Fitting a nanobody to a STAS/SEC14 domain

A proline stands at the start of a helix on our target, its ring exposed for a binder to lean against. The target is a STAS/SEC14 domain-containing protein from Carboxylicivirga, possibly one domain of a longer chain, and the binder is a 118-residue nanobody. Nothing here is measured: every structure and binding effect is a computational prediction.

Target: MDKSTISNTKKQHMTSYAFINNILHVSIEGAATIYDLYDFLDEIGSLDTLPEELKVFYDLRNAQLDLRLDEINVLSKKAEEKTLQCKSVKTAFCVVDPKITAYTMLFSWLPENSKIKREQFSTKEAAIKWLNAD

Starting nanobody: EVQLVESGGGLVQPGGSLRLSCAASGYTSSIVLMGWYRQAPGKGREFVAAITSVGNTNYADSVKGRFTISRDNSKNTVYLQMNSLRAEDTAVYYCAAVAGYDTFKSYWGQGTQVTVSS

A model of the two together, with the target as the first chain:
């Protein structure tokens, strides 16, 4: 299975991803900026092979994020735009930090379309189980 | 600035119940999330439950169906009702709040011990 790493030496963060058993696994470690998140979404949106039923697992347990409310709104729109070709998008966040938990819960509330589902989990096992359910 | 005061911890037998409380004071109008985290000896801090200012809730999978988070909007107080307690629920439980309008900060209480033991 291939992993891709995006590194920003100034910010000391690492983003990596791979498809494993029809789930896009994403890990963000260290201090990432909103622009690092935009760059990641642009890279994923450029992939020719996104499945019609997209399942994404974000491991954010080692991430450091400082986002503004307006940036969370923009991020949600950009994520939706980059996955327009998908018939459904399920996204599971694995979170520990209270700020990141707040970001992901706000992010999960934004879509009005029932084809987009976002949920938070404290363990990878629980997240994967949920992604594979129906 | 936000200050958090937890209460309600203690010693309880397996299968028992406890109710934790966390009262927020200070600049509480900017709170967007309150929640509970726990840390057992030798383990990292673990998410337990959270509730947003508009009432949305989220739970760790290990506590779903046993724990209920709720909020008294008039008091800026959150509660964690813990039922069917197990030995693995033994931990220091920390209240957390996330507050802000443009940018967000996390605030923590000092923790309260929950011990589940026969």
């Amino acid at each position: 299975m291939d992993k891709s790493t995006i590194s920003n030496t100034k910010k000391q963060h690492m983003t990596s991803y791979a498809f494993i058993n029809n789930i896009l696994h994403v890990s963000i470690e260290g201090a990432a900026t909103i622009y690092d998140l935009y760059d990641f979404l642009d890279e994923i949106g450029s992939l020719d092979t996104l499945p019609e039923e997209l399942k994404v697992f974000y491991d954010l347990r080692n991430a450091q994020l400082d986002l503004r409310l307006d940036e969370i709104n923009v991020l949600s729109k950009k994520a939706e735009e980059k996955t327009l070709q998908c018939k459904s998008v399920k996204t599971a966040f694995c979170v520990v930090d209270p700020k990141i938990t707040a970001y992901t819960m706000l992010f999960s509330w934004l879509p009005e379309n029932s084809k987009i589902k976002r949920e938070q989990f404290s363990t990878k096992e629980a997240a994967i189980k949920w992604l594979n359910a129906d | 600035e936000v200050q958090l005061v937890e209460s309600g911890g203690g010693l309880v037998q397996p299968g028992g119940s406890l109710r934790l409380s966390c009262a927020a004071s200070g600049y509480t109008s900017s709170i967007v999330l309150m929640g509970w985290y726990r840390q057992a000896p030798g383990k990292g801090r673990e998410f337990v439950a959270a509730i947003t200012s508009v009432g949305n809730t989220n739970y760790a999978d290990s506590v779903k169906g046993r724990f209920t988070i709720s909020r008294d909007n008039s008091k800026n107080t959150v509660y964690l009702q813990m039922n069917s307690l197990r030995a693995e629920d033994t931990a220091v439980y920390y209240c957390a709040a996330v507050a802000g309008y443009d940018t967000f900060k996390s605030y923590w209480g000092q923790g309260t011990q929950v011990t589940v033991s026969s």

Numbering runs sequentially along each chain, with no antibody scheme. The proline is target P98, and its helix continues through K99, T101, A102, Y103, M105, L106 and W109. Target L69 flanks it on one side and a strand carrying Q120 on the other. Each mutant makes one change to the template, the best nanobody so far.

1. Problem: How would S to T at position 106, in CDR3, alter the interaction with the target? Solution: It is predicted to strengthen it. Serine only grazes target D97, P98 and K99, whereas threonine packs against P98. Its extra methyl group probably supplies the nonpolar surface a proline ring suits. Although nanobody Y37 loses a hydrogen bond to target T101, this mutant becomes the template.

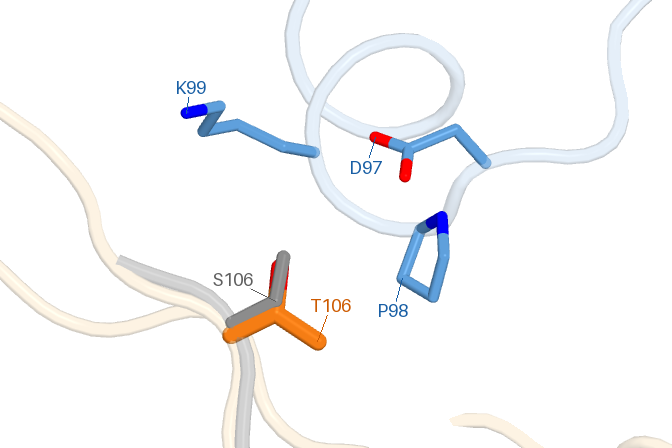
S to T at position 106 beside target D97, P98 and K99, with the old side chain gray, the new one orange and target residues blue. The close-ups each come from a single predicted structure, whose polar contacts are dashed; a bond that most other predictions lack is treated as absent in the text.

2. Problem: Should N to V at position 58, in CDR2, be considered a downgrade? Solution: Yes, a predicted downgrade. Both residues pack against target M105 and Q120, so packing alone doesn't explain it. In the starting model, N58 also hydrogen-bonds to the Q120 backbone, which suggests that its amide matters. The template keeps asparagine.

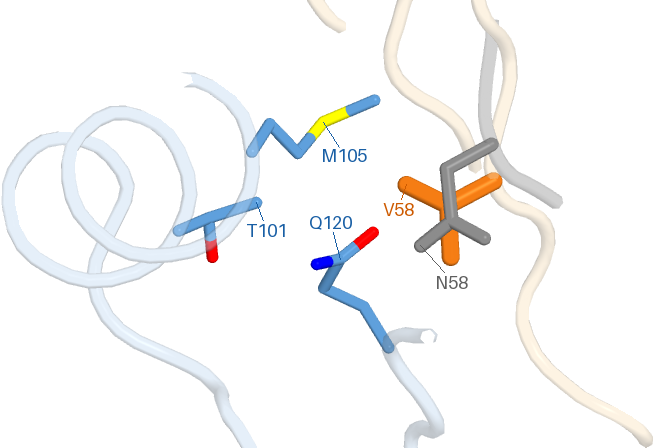
N to V at position 58, with target T101, M105 and Q120.

3. Problem: Does the nanobody bind better with V to Q at position 98, in CDR3? Solution: No, it is predicted to bind far worse. Valine nestles against target P98, K99 and A102, while the mutant has no reliable pose from which to read contacts. A longer, polar side chain may simply not fit so close to the helix. Valine stays.

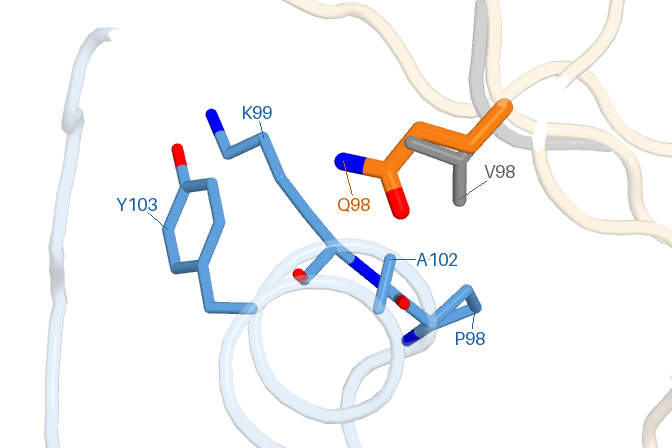
V to Q at position 98, overlaid on the template's pose, with target P98, K99, A102 and Y103.

4. Problem: True or false: F to Y at position 104, in CDR3, makes little difference to binding. Solution: False; predicted binding deteriorates sharply. Phenylalanine packs against target L69, K99 and Y103. Tyrosine keeps K99 and Y103 but loses L69, perhaps because its hydroxyl adds length and polarity in a greasy spot. The change is dropped.

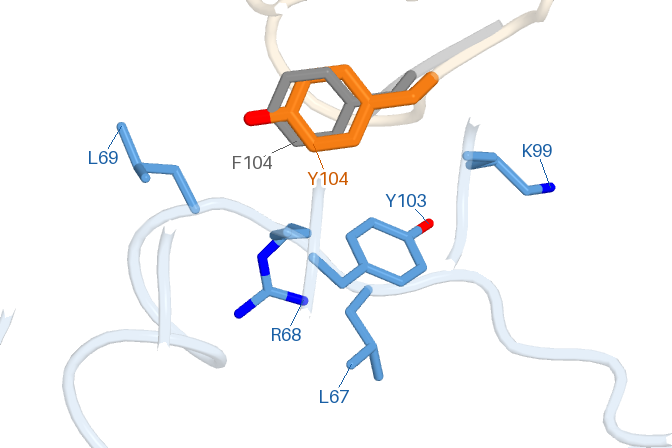
F to Y at position 104, with target L69, K99 and Y103.

5. Problem: What would V to L at position 98 do to the interaction? Solution: It would weaken it greatly, according to the prediction. Valine's fit against target P98, K99 and A102 again gives way to an uncertain pose. Leucine is nonpolar, so the likelier fault it shares with glutamine is size or shape. Valine stays.

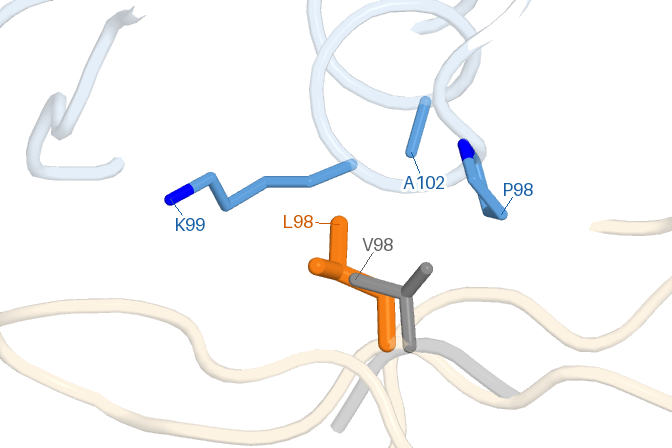
V to L at position 98, with target P98, K99 and A102.

6. Problem: Is A to L at position 50, in CDR2, a step down from the template? Solution: Yes, a large predicted step down. Alanine hardly reaches target M105, and leucine packs against it. But nanobody N58 comes away from M105 and Q120, and nanobody F104 trades target L69 for L106. The added bulk seems to unsettle its neighbors, and alanine is kept.

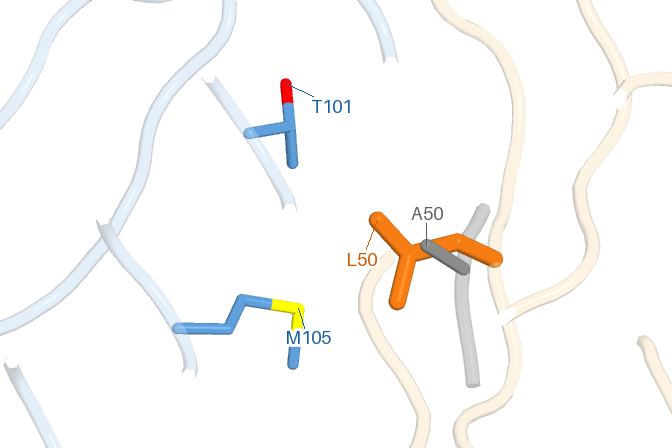
A to L at position 50, with target T101 and M105.

7. Problem: Does L to I at position 33, in CDR1, improve binding? Solution: No, predicted binding is much worse. Leucine lies against target T101 and A102; isoleucine holds A102 but exchanges T101 for M105. The two are isomers, so the branch point probably decides how well the side chain meets the helix. Leucine remains.

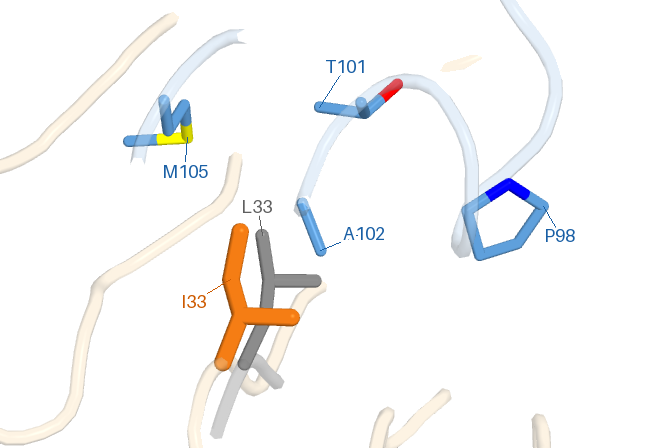
L to I at position 33, with target T101, A102 and M105.

8. Problem: True or false: A to M at position 50 leaves binding about the same. Solution: False; computed binding falls a long way. Methionine reaches target T101 and M105, while nanobody Y37 gains target V96 and F104 gains L106. However, nanobody L33 loses T101, and N58 again loses M105 and Q120. Even a flexible side chain appears to crowd this spot, so alanine stays.

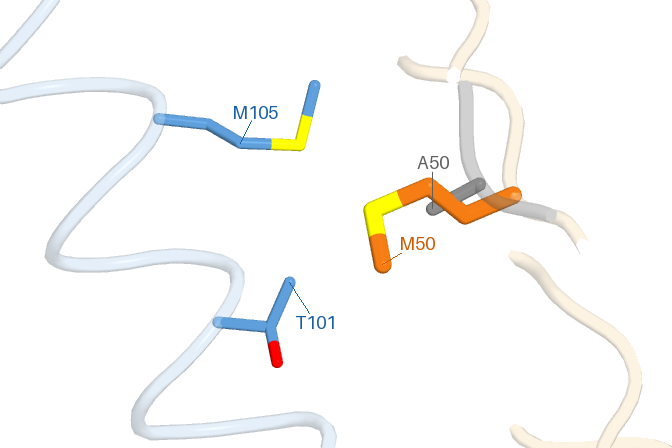
A to M at position 50, with target T101 and M105.

9. Problem: How would L to E at position 33 affect the interaction? Solution: It is expected to weaken it severely. Glutamate keeps target A102 but, like isoleucine, loses T101. Nanobody Y37 also loses its hydrogen bond to the target V96 backbone, and new packing by nanobody F47, A50 and N56 doesn't compensate. An unpartnered charge probably adds to the cost of losing leucine's shape. The template stands.

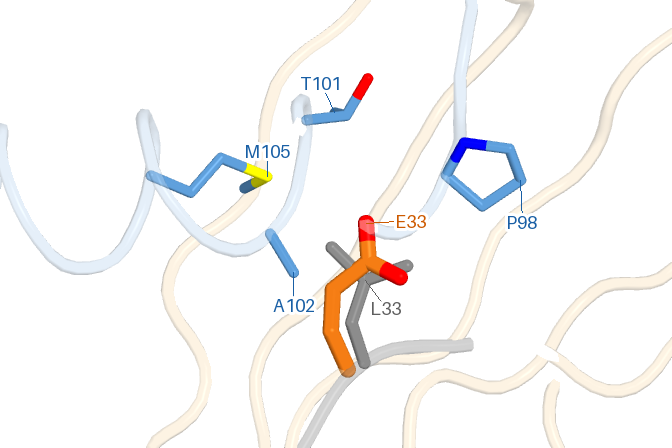
L to E at position 33, with target T101, A102 and M105.

10. Problem: Should we count N to D at position 58 as a downgrade? Solution: Yes, a large one in the prediction. Aspartate keeps target M105, loses Q120 and sits near the negative charge of target E119. The pose shifts, and nanobody A96 leaves target P98. Like valine, aspartate lacks the amide, and repulsion plausibly makes matters worse. Asparagine stays.

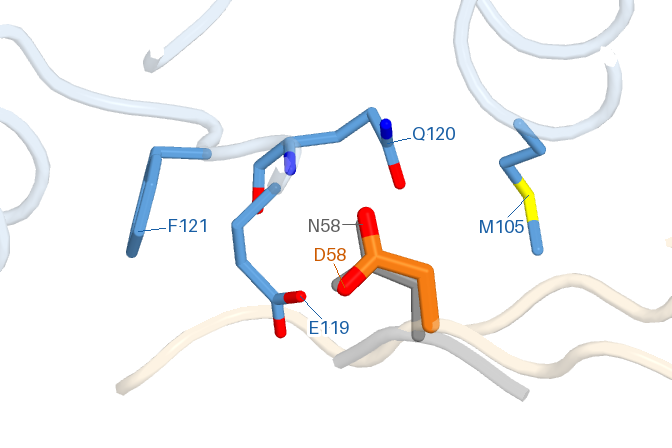
N to D at position 58, with target M105, E119 and Q120.

11. Problem: Does the nanobody bind better with F to L at position 104? Solution: Yes, it is predicted to. Leucine keeps phenylalanine's contacts with target L69, K99 and Y103. Nanobody D102 now packs against target R68, though it also approaches the like-charged D70. Given the tyrosine result, this niche seems to prefer a compact, nonpolar side chain. This mutant is the new template.

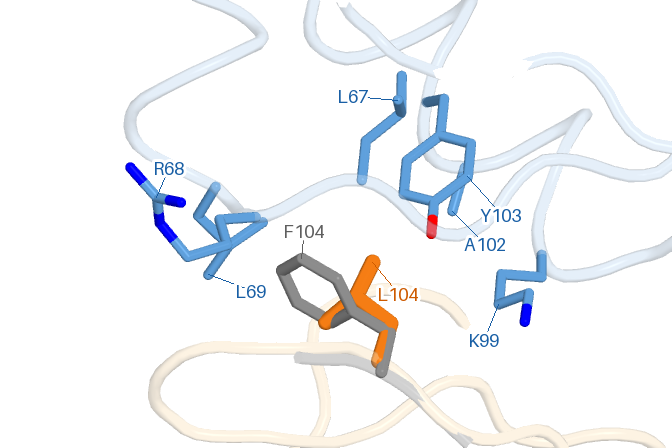
F to L at position 104, with target R68, L69, K99 and Y103.

12. Problem: True or false: T to F at position 57, in CDR2, has little effect on binding. Solution: False; predicted binding improves. Either residue only brushes target M105, so the benefit looks indirect, perhaps through a resettled loop. Nanobody T52 and V54 now pack against target L106, and N56 hydrogen-bonds to the M105 backbone. Nanobody D102 gives up target R68 and its backbone hydrogen bond with L69, but also escapes D70. The change is carried forward.

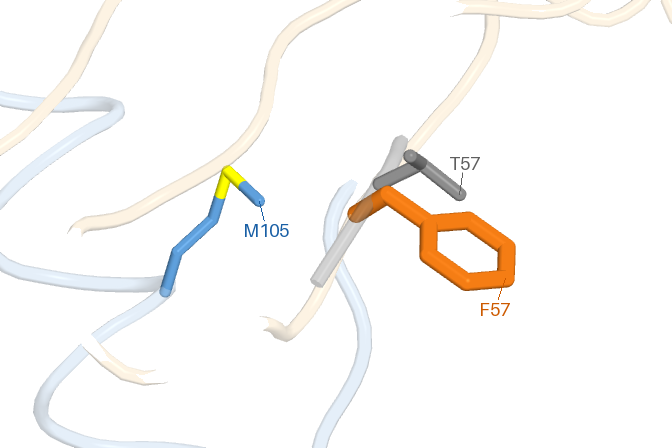
T to F at position 57, with target M105.

13. Problem: What would A to W at position 50 do to the interaction? Solution: It would weaken predicted binding greatly. Tryptophan packs against target T101 and M105, and nanobody L33, F47 and T52 pick up contacts. Yet T52 and V54 lose target L106, and N56 loses its hydrogen bond to M105. As with leucine and methionine, bulk seems to displace more useful contacts. Alanine is retained.

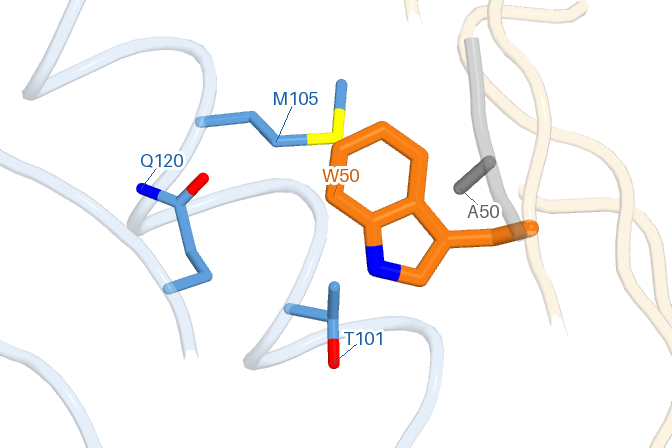
A to W at position 50, with target T101, M105 and Q120.

14. Problem: Is T to M at position 106 a downgrade from the template? Solution: Yes, a steep predicted downgrade. Threonine rests on target P98, whereas the methionine mutant cannot be placed with confidence. There may be room for a methyl group more than serine, but not for a long chain. Threonine stays.

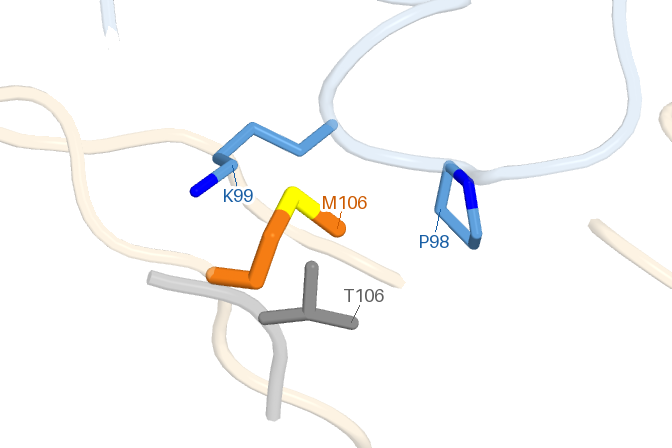
T to M at position 106, with target P98 and K99.

15. Problem: Does G to M at position 100, in CDR3, improve binding? Solution: No, modelled binding is far worse. Glycine scarcely meets target L69; methionine packs against it, and nanobody T103 gains target L67. Across the interface, though, T52 and V54 lose target L106 and N56 loses its hydrogen bond to M105. The new side chain may tilt the nanobody, or the loop may need glycine's flexibility. Glycine is kept.

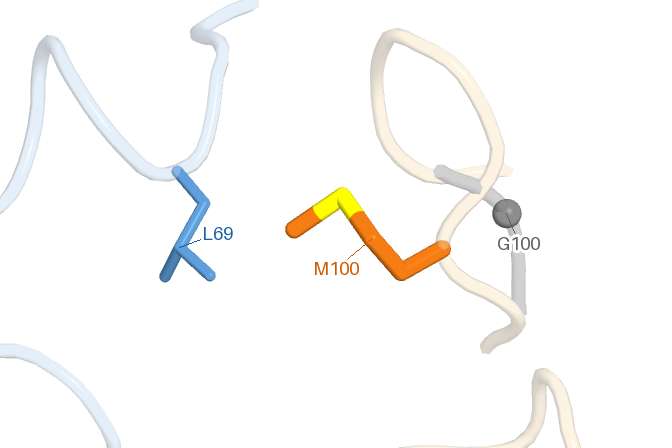
G to M at position 100, with target L69.

The best design is mutant 12, which combines S to T at position 106, F to L at position 104 and T to F at position 57. It has a confidently modelled interface and is predicted to bind far better than the starting nanobody.

Final nanobody: EVQLVESGGGLVQPGGSLRLSCAASGYTSSIVLMGWYRQAPGKGREFVAAITSVGNFNYADSVKGRFTISRDNSKNTVYLQMNSLRAEDTAVYYCAAVAGYDTLKTYWGQGTQVTVSS

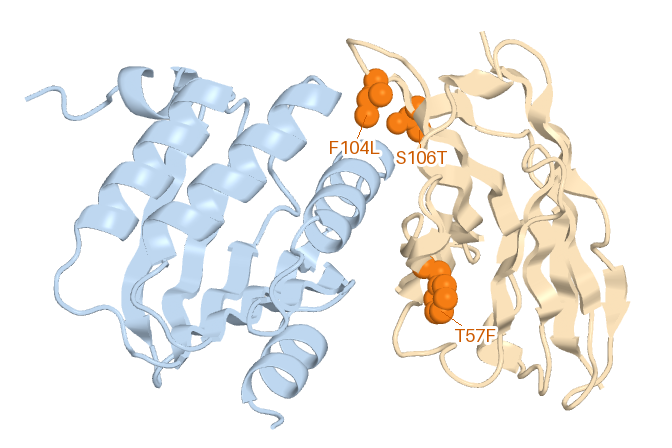
The final complex, with the target pale blue, the nanobody pale orange and side chains that differ from the start as orange spheres.

So what does this target want? The predictions favor a close fit along its helix. Target P98 is surrounded by nanobody Y37, A96, V98, T106 and W108, with short, branched side chains preferred at 98 and 106. Nanobody L33 suits target T101 and A102, and a compact, nonpolar L104 suits target L69, K99 and Y103.

In CDR2, the predictions favor T52 and V54 against target L106, apparently helped by F57, with N56 and N58 hydrogen-bonding to the target backbone at M105 and Q120. They disfavor bulk at nanobody positions 50 and 100, longer side chains at 98 and 106, isoleucine or glutamate at 33, tyrosine at 104, and replacing the amide at 58, especially with a negative charge near target E119.